# Ranking nanobody mutants against a putative pterin-4-alpha-carbinolamine dehydratase

The target is a putative bacterial pterin-4-alpha-carbinolamine dehydratase: MSIIEAGLAVADLEGWVPAEDGKSISKSFEFEDFKQAWAFMSACADKAEEMDHHPNWSNVYNVVDVALMTHDAGGVTEKDMKLARYMNEVSG

The starting binder is a nanobody: QVQLVESGGGLVQAGGSLRLSCAASGFTLRSYIMAWFRRAPGKEREFVAAIIVVTDSTYYTDSVKGRFTISRDHAKNTVSLQMNSLRPEDTAVYYCARKRGVRRIDSPSTYNYWGQGTRVTVSA

Modelled complex:
Amino acid sequence: MSIIEAGLAVADLEGWVPAEDGKSISKSFEFEDFKQAWAFMSACADKAEEMDHHPNWSNVYNVVDVALMTHDAGGVTEKDMKLARYMNEVSG
Amino acid sequence: QVQLVESGGGLVQAGGSLRLSCAASGFTLRSYIMAWFRRAPGKEREFVAAIIVVTDSTYYTDSVKGRFTISRDHAKNTVSLQMNSLRPEDTAVYYCARKRGVRRIDSPSTYNYWGQGTRVTVSA
């Protein structure tokens, strides 16, 4: 599993930004209310468990902050890309 | 192949009840938003109700709140719309629809799959 340069990774990921150290990507999702935010998290949690690849994330009311990286690799990998694309799809 | 097949429509007098069913095949409901829309003669499709299946959260257009209930049955892979206290203005073709994203659940343009519709006629 190969590390992808974070700036290149986000080029194809709407709204995602690279961390300063280049080892993760992040995005903040804002919804209309907690019900939407929780639905987003619930669907993404199912996917994360299926992939055995889980986000570092937090939720306050209608906002979900997400950071993705692959700890074993020490950077961004295709696992992070796949989950980020799924999160964008579920947030739509 | 994804399919949505509606049933349960018919003719009913005002004040009556009907239960619509949407049989889903080719996918499992859990990770999707399922909705009912309706189209009255000469009008555009309008939102009726939706369920975010993973959380069982429900949404309704104002004119049907308290009268209609959306629900799902995982064992049968179906979504239902219980319609009580029906009015002549509820007359329409009712469509079942599916989407993935959680936003703009009342906008028909965000739904990727649609059933053929089932006709509901409410007489005075």
């Amino acid at each position: 599993m190969s590390i992808i340069e974070a700036g290149l990774a986000v080029a194809d990921l709407e709204g995602w930004v690279p961390a300063e150290d280049g080892k993760s990507i992040s995005k903040s999702f804002e919804f209309e209310d907690f019900k939407q935010a929780w639905a987003f998290m619930s669907a993404c949690a199912d996917k994360a468990e299926e992939m055995d690849h889980h986000p570092n994330w937090s939720n306050v009311y209608n906002v979900v902050d997400v950071a993705l990286m692959t700890h074993d690799a020490g950077g961004v990998t295709e696992k992070d890309m796949k989950l980020a694309r799924y999160m964008n799809e579920v947030s739509g | 192949q994804v399919q949505l097949v509606e049933s349960g429509g018919g003719l009913v007098q005002a004040g009556g009840s009907l239960r619509l069913s949407c049989a889903a095949s080719g996918f499992t409901l859990r990770s999707y938003i399922m909705a009912w829309f309706r189209r009255a003669p000469g009008k555009e499709r309008e939102f009726v109700a939706a369920i975010i299946v993973v959380t069982d959260s429900t949404y309704y257009t104002d004119s049907v709140k308290g009268r209609f209930t959306i629900s799902r049955d995982h064992a049968k892979n179906t979504v239902s719309l219980q319609m009580n206290s029906l009015r002549p203005e509820d007359t329409a073709v009712y469509y079942c629809a599916r989407k993935r994203g959680v936003r703009r659940i009342d906008s028909p343009s965000t739904y990727n799959y649609w059933g053929q519709g089932t006709r509901v006629t409410v007489s005075a």

Numbering runs sequentially along each chain, not by an antibody scheme. The structures and the direction of each binding change come from computation, and no measurement confirms them.

The target site joins a strand and acidic loop at F29 to D33, a helical face from K35 to D46, and another helical stretch from Y86 to the chain's end at G92. The nanobody's CDR2 lies against the first helix, while CDR3 reaches between target F31 and the chain's end. Each mutant is made from the best design so far, the incumbent, and compared with it.

## T58->Q

Does the T58->Q mutant lose affinity for the target? No, predicted affinity is preserved. Binder T58, in CDR2, hydrogen-bonds through its backbone to target K35, whereas glutamine only grazes that lysine. The bond apparently counts for little, and the incumbent stays.

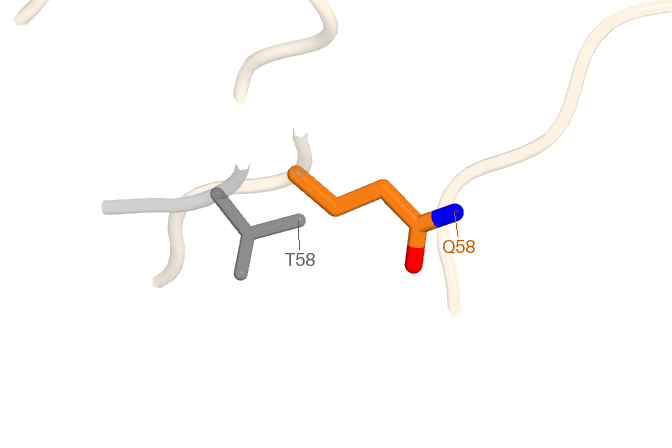
T58->Q has no target residue near enough to draw; close-ups show the old side chain in gray, the new in orange and target residues in blue. Only one of the repeated predictions is pictured each time, with dashes for its possible hydrogen bonds; the description keeps to bonds found in a majority of the models.

## S57->E and R103->L

What should we expect from S57->E with R103->L? Binding is likely to be severely impaired. Binder S57 only brushes target K35, but binder R103 packs against target F31, S91 and G92 and hydrogen-bonds to the backbone of E30, S91 and G92. The mutant cannot be placed reliably and is dropped. Losing arginine's polar tip is a plausible cause, though either mutation could contribute.

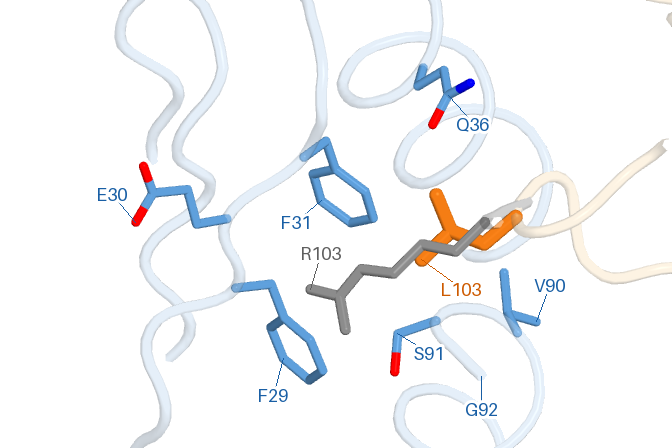
R103->L is shown with target residues including E30, F31, S91 and G92.

## V102->I

How should V102->I rank against the incumbent? Level with it in predicted binding. Binder V102, in CDR3, sits against target F31, A39 and F40. Isoleucine adds packing on target Q36 and V90 and keeps the backbone bonds to V90 and G92, but loses one to Q36. This largely nonpolar patch seems to accept the extra carbon without rewarding it, so valine stays.

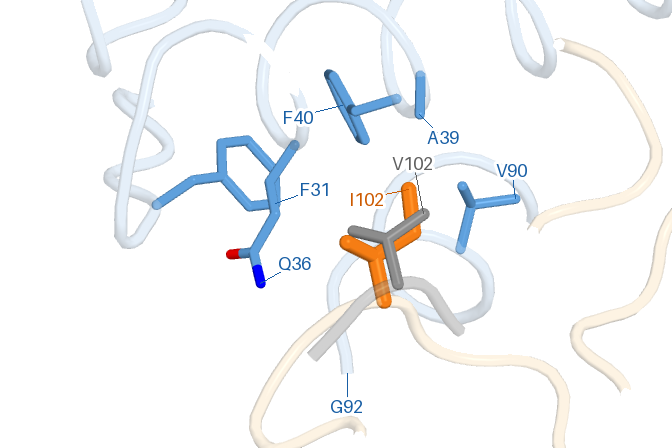
V102->I is shown with target F31, Q36, A39, F40, V90 and G92.

## R30->Y and K99->N

Tighter or looser binding after R30->Y and K99->N? Much looser, by prediction. Binder R30, in CDR1, forms a salt bridge with target D46, and binder K99, in CDR3, lightly touches target G92. The mutant has no dependable binding geometry and is set aside. Removing two positive charges may hurt at a site rimmed with acidic residues, but their effects cannot be separated.

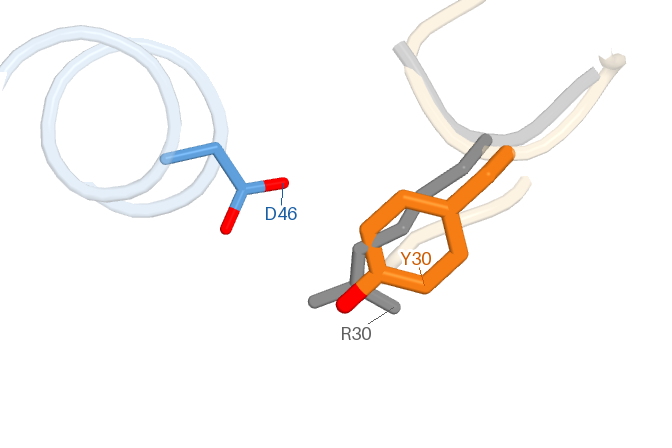
R30->Y is shown near target D46, with the mutant laid onto the earlier design's pose.

## I105->P

Does I105->P compromise recognition of the target? No, modelled recognition improves. Binder I105 has no lasting target contact, and proline just brushes target Q36. Elsewhere, binder S57 now packs against target K35. Proline restricts backbone motion, so it may help by holding CDR3 in a suitable shape. This mutant becomes the incumbent.

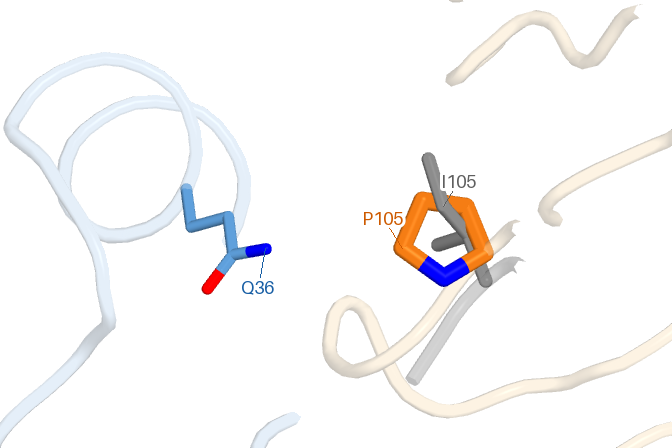
I105->P is shown beside target Q36.

## T55->E

Does T55->E cost affinity? Yes, a large loss is predicted. Binder T55, in CDR2, rests on target A39, and with glutamate no credible complex emerges. A long, charged side chain probably fits poorly so close to the helix, where it would have to shed water. Threonine stays.

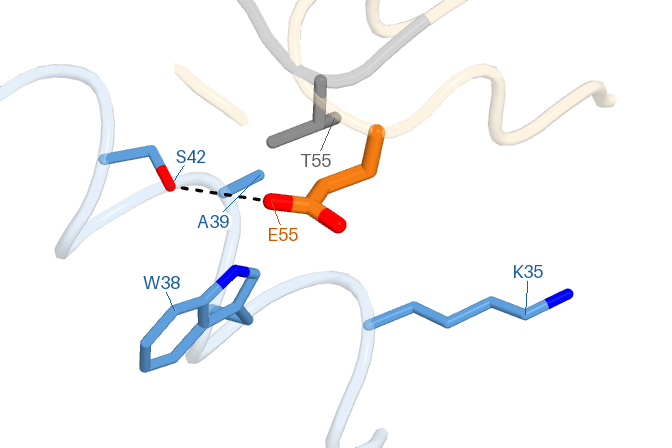
T55->E is shown with target K35, W38, A39 and S42.

## S31->I

What is the expected outcome of S31->I? Binding is likely comparable to the incumbent's. Binder S31 grazes target Y86, while isoleucine finds no steady partner. Binder R30 trades its salt bridge with target D46 for one with E89, and binder Y32 gains packing on target A43. Binder V54 and T55 lose theirs on target A43 and A39, respectively. The shifts appear to cancel, and the mutation is not kept.

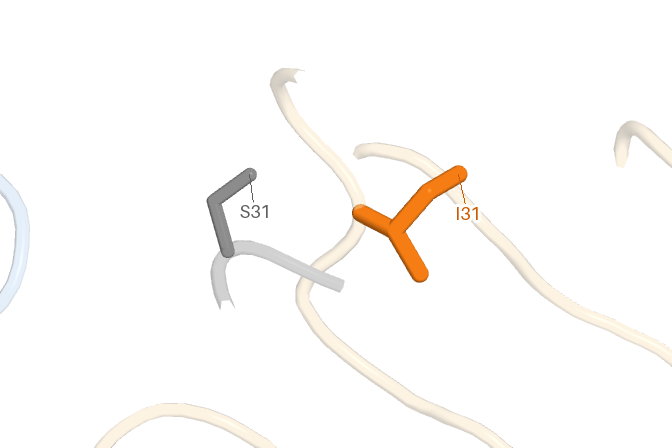
S31->I is shown with the old binder laid onto the new pose and no target residue close enough to draw.

## S31->D and I52->L

Where does S31->D with I52->L rank? Above the incumbent in predicted binding. Binder D31 turns serine's glancing contact with target Y86 into a hydrogen bond, a natural pairing of carboxylate and hydroxyl. Binder L52 keeps isoleucine's packing on target A39 and adds Q36.

Nearby, binder V54 and T55 gain packing on target A39 and W38, respectively, and binder Y59 gains a hydrogen bond to target D33. Binder R100 loses packing on target E89 and V90. Neither mutation can take sole credit, and both carry forward.

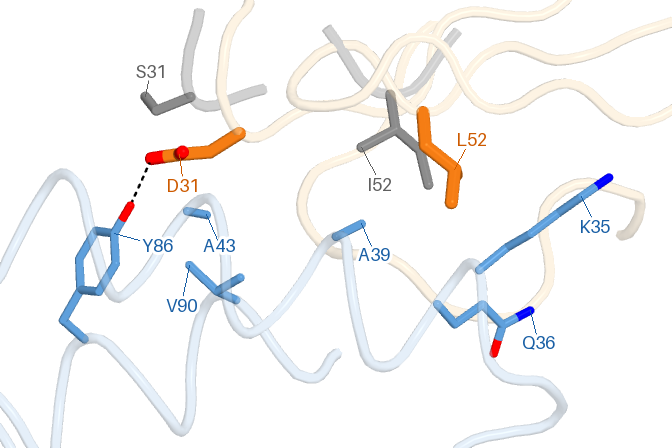
I52->L and S31->D are shown with target residues including Q36, A39 and Y86.

## Y59->T

Is binding tighter or looser after Y59->T? Far looser, the computation says. Binder Y59, in CDR2, lies against target D33 and K35 and hydrogen-bonds to D33. The threonine mutant finds no convincing placement, probably because its short side chain replaces neither the ring's surface nor the hydroxyl's reach. Tyrosine stays.

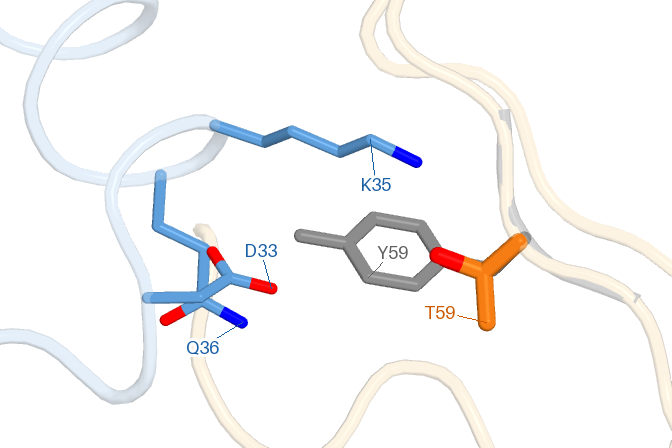
Y59->T is shown with target D33, K35 and Q36, with the mutant laid onto the earlier design's pose.

## Y59->D and R104->V

Do Y59->D and R104->V compromise recognition? Yes, predicted recognition suffers badly. In the incumbent, binder Y59 engages target D33 and K35, and the backbone of binder R104 bonds to target E32. The mutant's contacts cannot be assigned with confidence, and it is discarded. Aspartate removes the ring and may repel target D33, which fits the Y59->T result, but R104->V may also contribute.

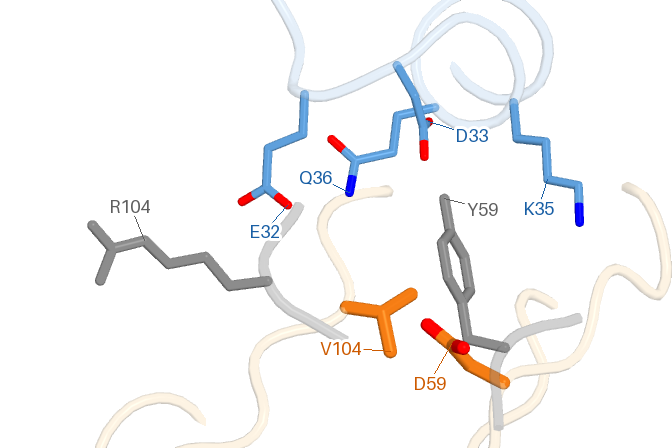
Y59->D and R104->V are shown with target E32, D33, K35 and Q36.

## T55->R

Does the T55->R mutant lose affinity? Yes, computed affinity falls sharply. Binder T55 packs against target W38 and A39, whereas arginine yields no trustworthy complex. Since both charges fare badly here, the likely trouble is length, or charge of either sign, in a snug spot. The incumbent stands.

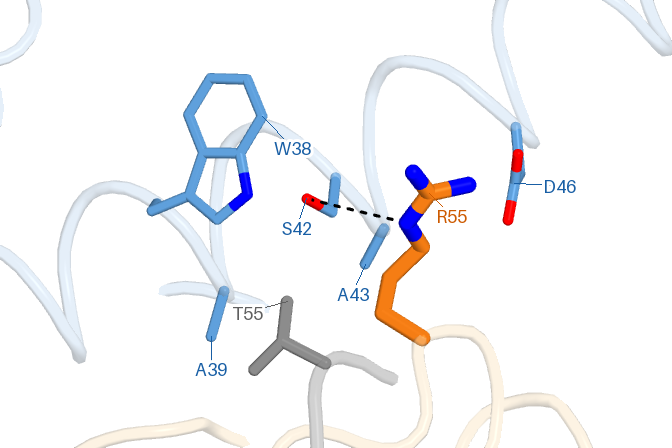
T55->R is shown with target W38, A39, S42, A43 and D46.

## V102->M and R103->L

What should V102->M with R103->L do to binding? It is expected to impair it. Binder M102 keeps valine's backbone bonds and its packing on target A39 and F40, but loses F31 and Q36. Binder L103 packs on target F31, E32 and G92, yet lacks arginine's bonds to the E30 and S91 backbone. Binder V54 also loses contact with target A43.

Either mutation could be responsible, and neither is kept. The drop is milder than when R103->L comes with S57->E, hinting that the glutamate carries its own cost.

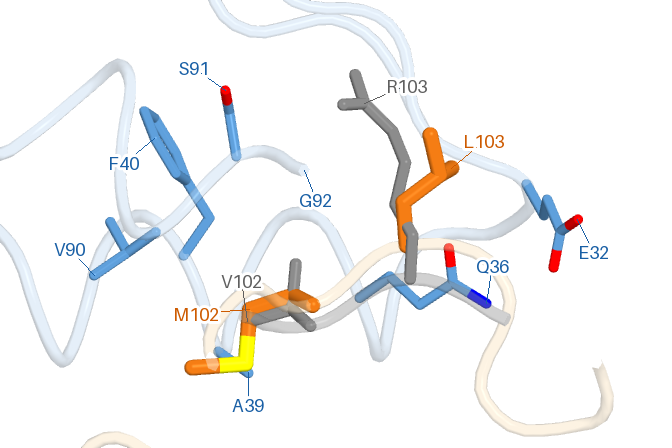
V102->M and R103->L are shown with target residues including E32, A39, F40 and G92.

## N112->D

How does N112->D rank against the incumbent? Above it in modelled binding. Neither asparagine nor aspartate at this CDR3 position makes steady contact with the target, although binder R100 regains packing on target E89. The contacts do not readily explain the gain, which may reflect an indirect effect on the loop. The mutation carries forward.

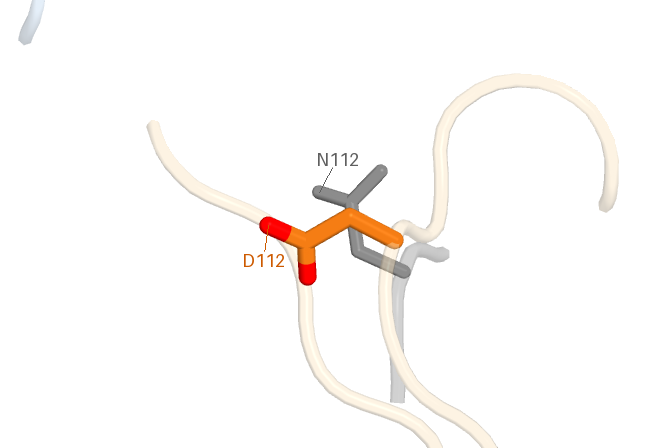
N112->D is shown with no target residue close enough to draw.

## V54->P

Tighter or looser after V54->P? Tighter, by prediction. Binder V54 touches target A39, S42 and A43, and proline keeps S42 and A43. Binder L52 gains packing on target K35, and binder K99 bonds to the backbone of target G92.

Meanwhile, binder R30 loses its salt bridge to target D46, and binder V102 its packing on target A39 and F40. Proline may set CDR2 in a shape that outweighs these losses. This mutant becomes the incumbent.

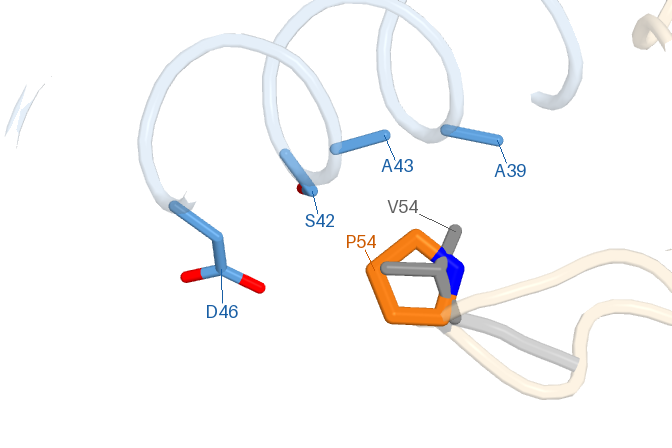
V54->P is shown with target A39, S42, A43 and D46.

## R103->H

Does R103->H compromise recognition? Yes, it is predicted to weaken. Binder H103 packs on target F31, E32 and G92 and keeps the backbone bond to G92, but arginine's bonds to E30 and S91 disappear. Binder D106 now sits near the like-charged target E32, and binder L52 loses contact with target K35. Histidine probably lacks the reach and steady positive charge that suit those backbone carbonyls, so arginine stays.

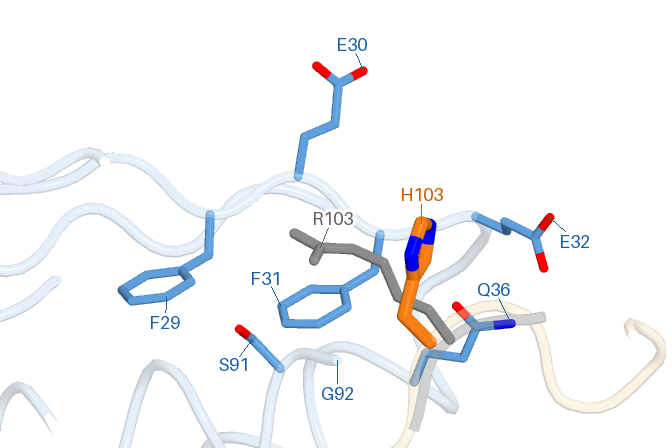
R103->H is shown with target residues including E30, F31, E32, S91 and G92.

## T55->V and V102->L

Is affinity lost with T55->V and V102->L? Yes, predicted affinity drops. Binder V55 packs on target W38 and A39 as threonine does. Binder L102 keeps its backbone bonds but shifts its packing from target F31 and Q36 to A39, F40 and V90. Binder L52 loses contact with target K35 and A39, and binder K99 its bond to target G92. The missing hydroxyl or leucine's different branching could unsettle the fit. Neither mutation is kept.

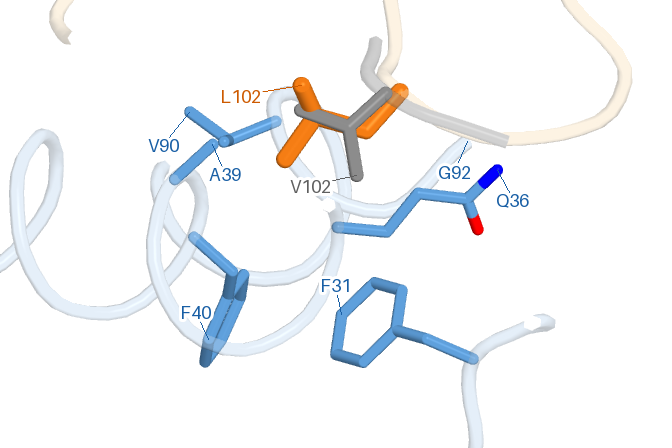
V102->L is shown with target F31, Q36, A39, F40, V90 and G92.

## L52->N

What outcome do we expect from L52->N? Binding is likely to be greatly impaired. Binder L52 lies across target K35, Q36 and A39, and the asparagine mutant gives no reliable arrangement. Asparagine is similar in size but polar, which suggests that this contact depends on nonpolar surface. Leucine stays.

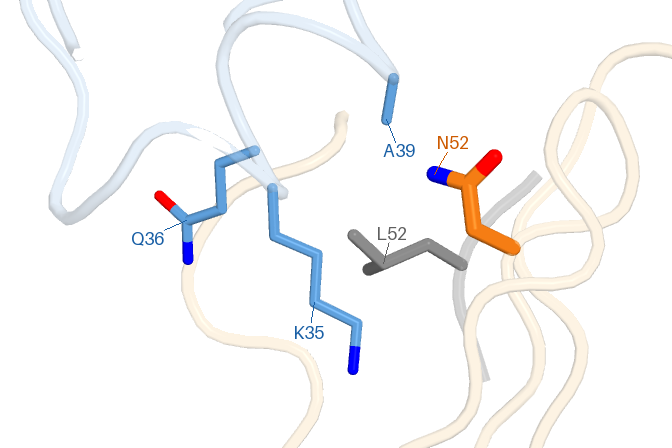
L52->N is shown with target K35, Q36 and A39.

## The resulting design

The best design overall carries S31->D, I52->L, V54->P, I105->P and N112->D: QVQLVESGGGLVQAGGSLRLSCAASGFTLRDYIMAWFRRAPGKEREFVAAILVPTDSTYYTDSVKGRFTISRDHAKNTVSLQMNSLRPEDTAVYYCARKRGVRRPDSPSTYDYWGQGTRVTVSA

It is predicted to bind far better than the start, and its interface is modelled with confidence.

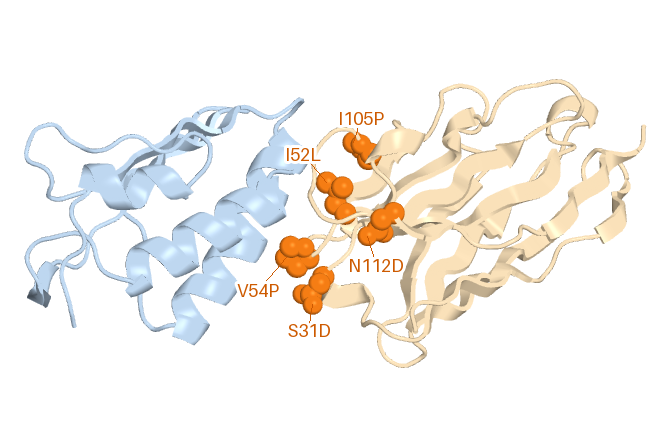
The whole complex shows the target in pale blue and the binder in pale orange, with side chains that differ from the start as orange spheres.

## What does this target want from a binder?

In CDR2, the predictions favor a close fit to the target helix: nonpolar leucine at binder position 52, proline at 54 and compact threonine at 55. Tyrosine at 59 supplies a ring and hydroxyl for target D33 and K35.

In CDR3, they favor valine at 102, with isoleucine tolerated, and arginine at 103. Both positions pair their backbones with the target's chain end, and the arginine also reaches the backbone of target E30 and S91. Binder K99, R100 and R104 add polar contacts to target G92, E89 and E32, respectively. Binder P105 and D112 are favored despite little or no direct contact, while D31 has support only alongside L52.

The predictions argue against long, charged side chains at binder position 55, a polar one at 52, and shorter replacements for Y59 or R103. On evidence from paired mutations alone, they also advise caution with methionine or leucine at 102, and with removing the positive charges at 30 and 99 together.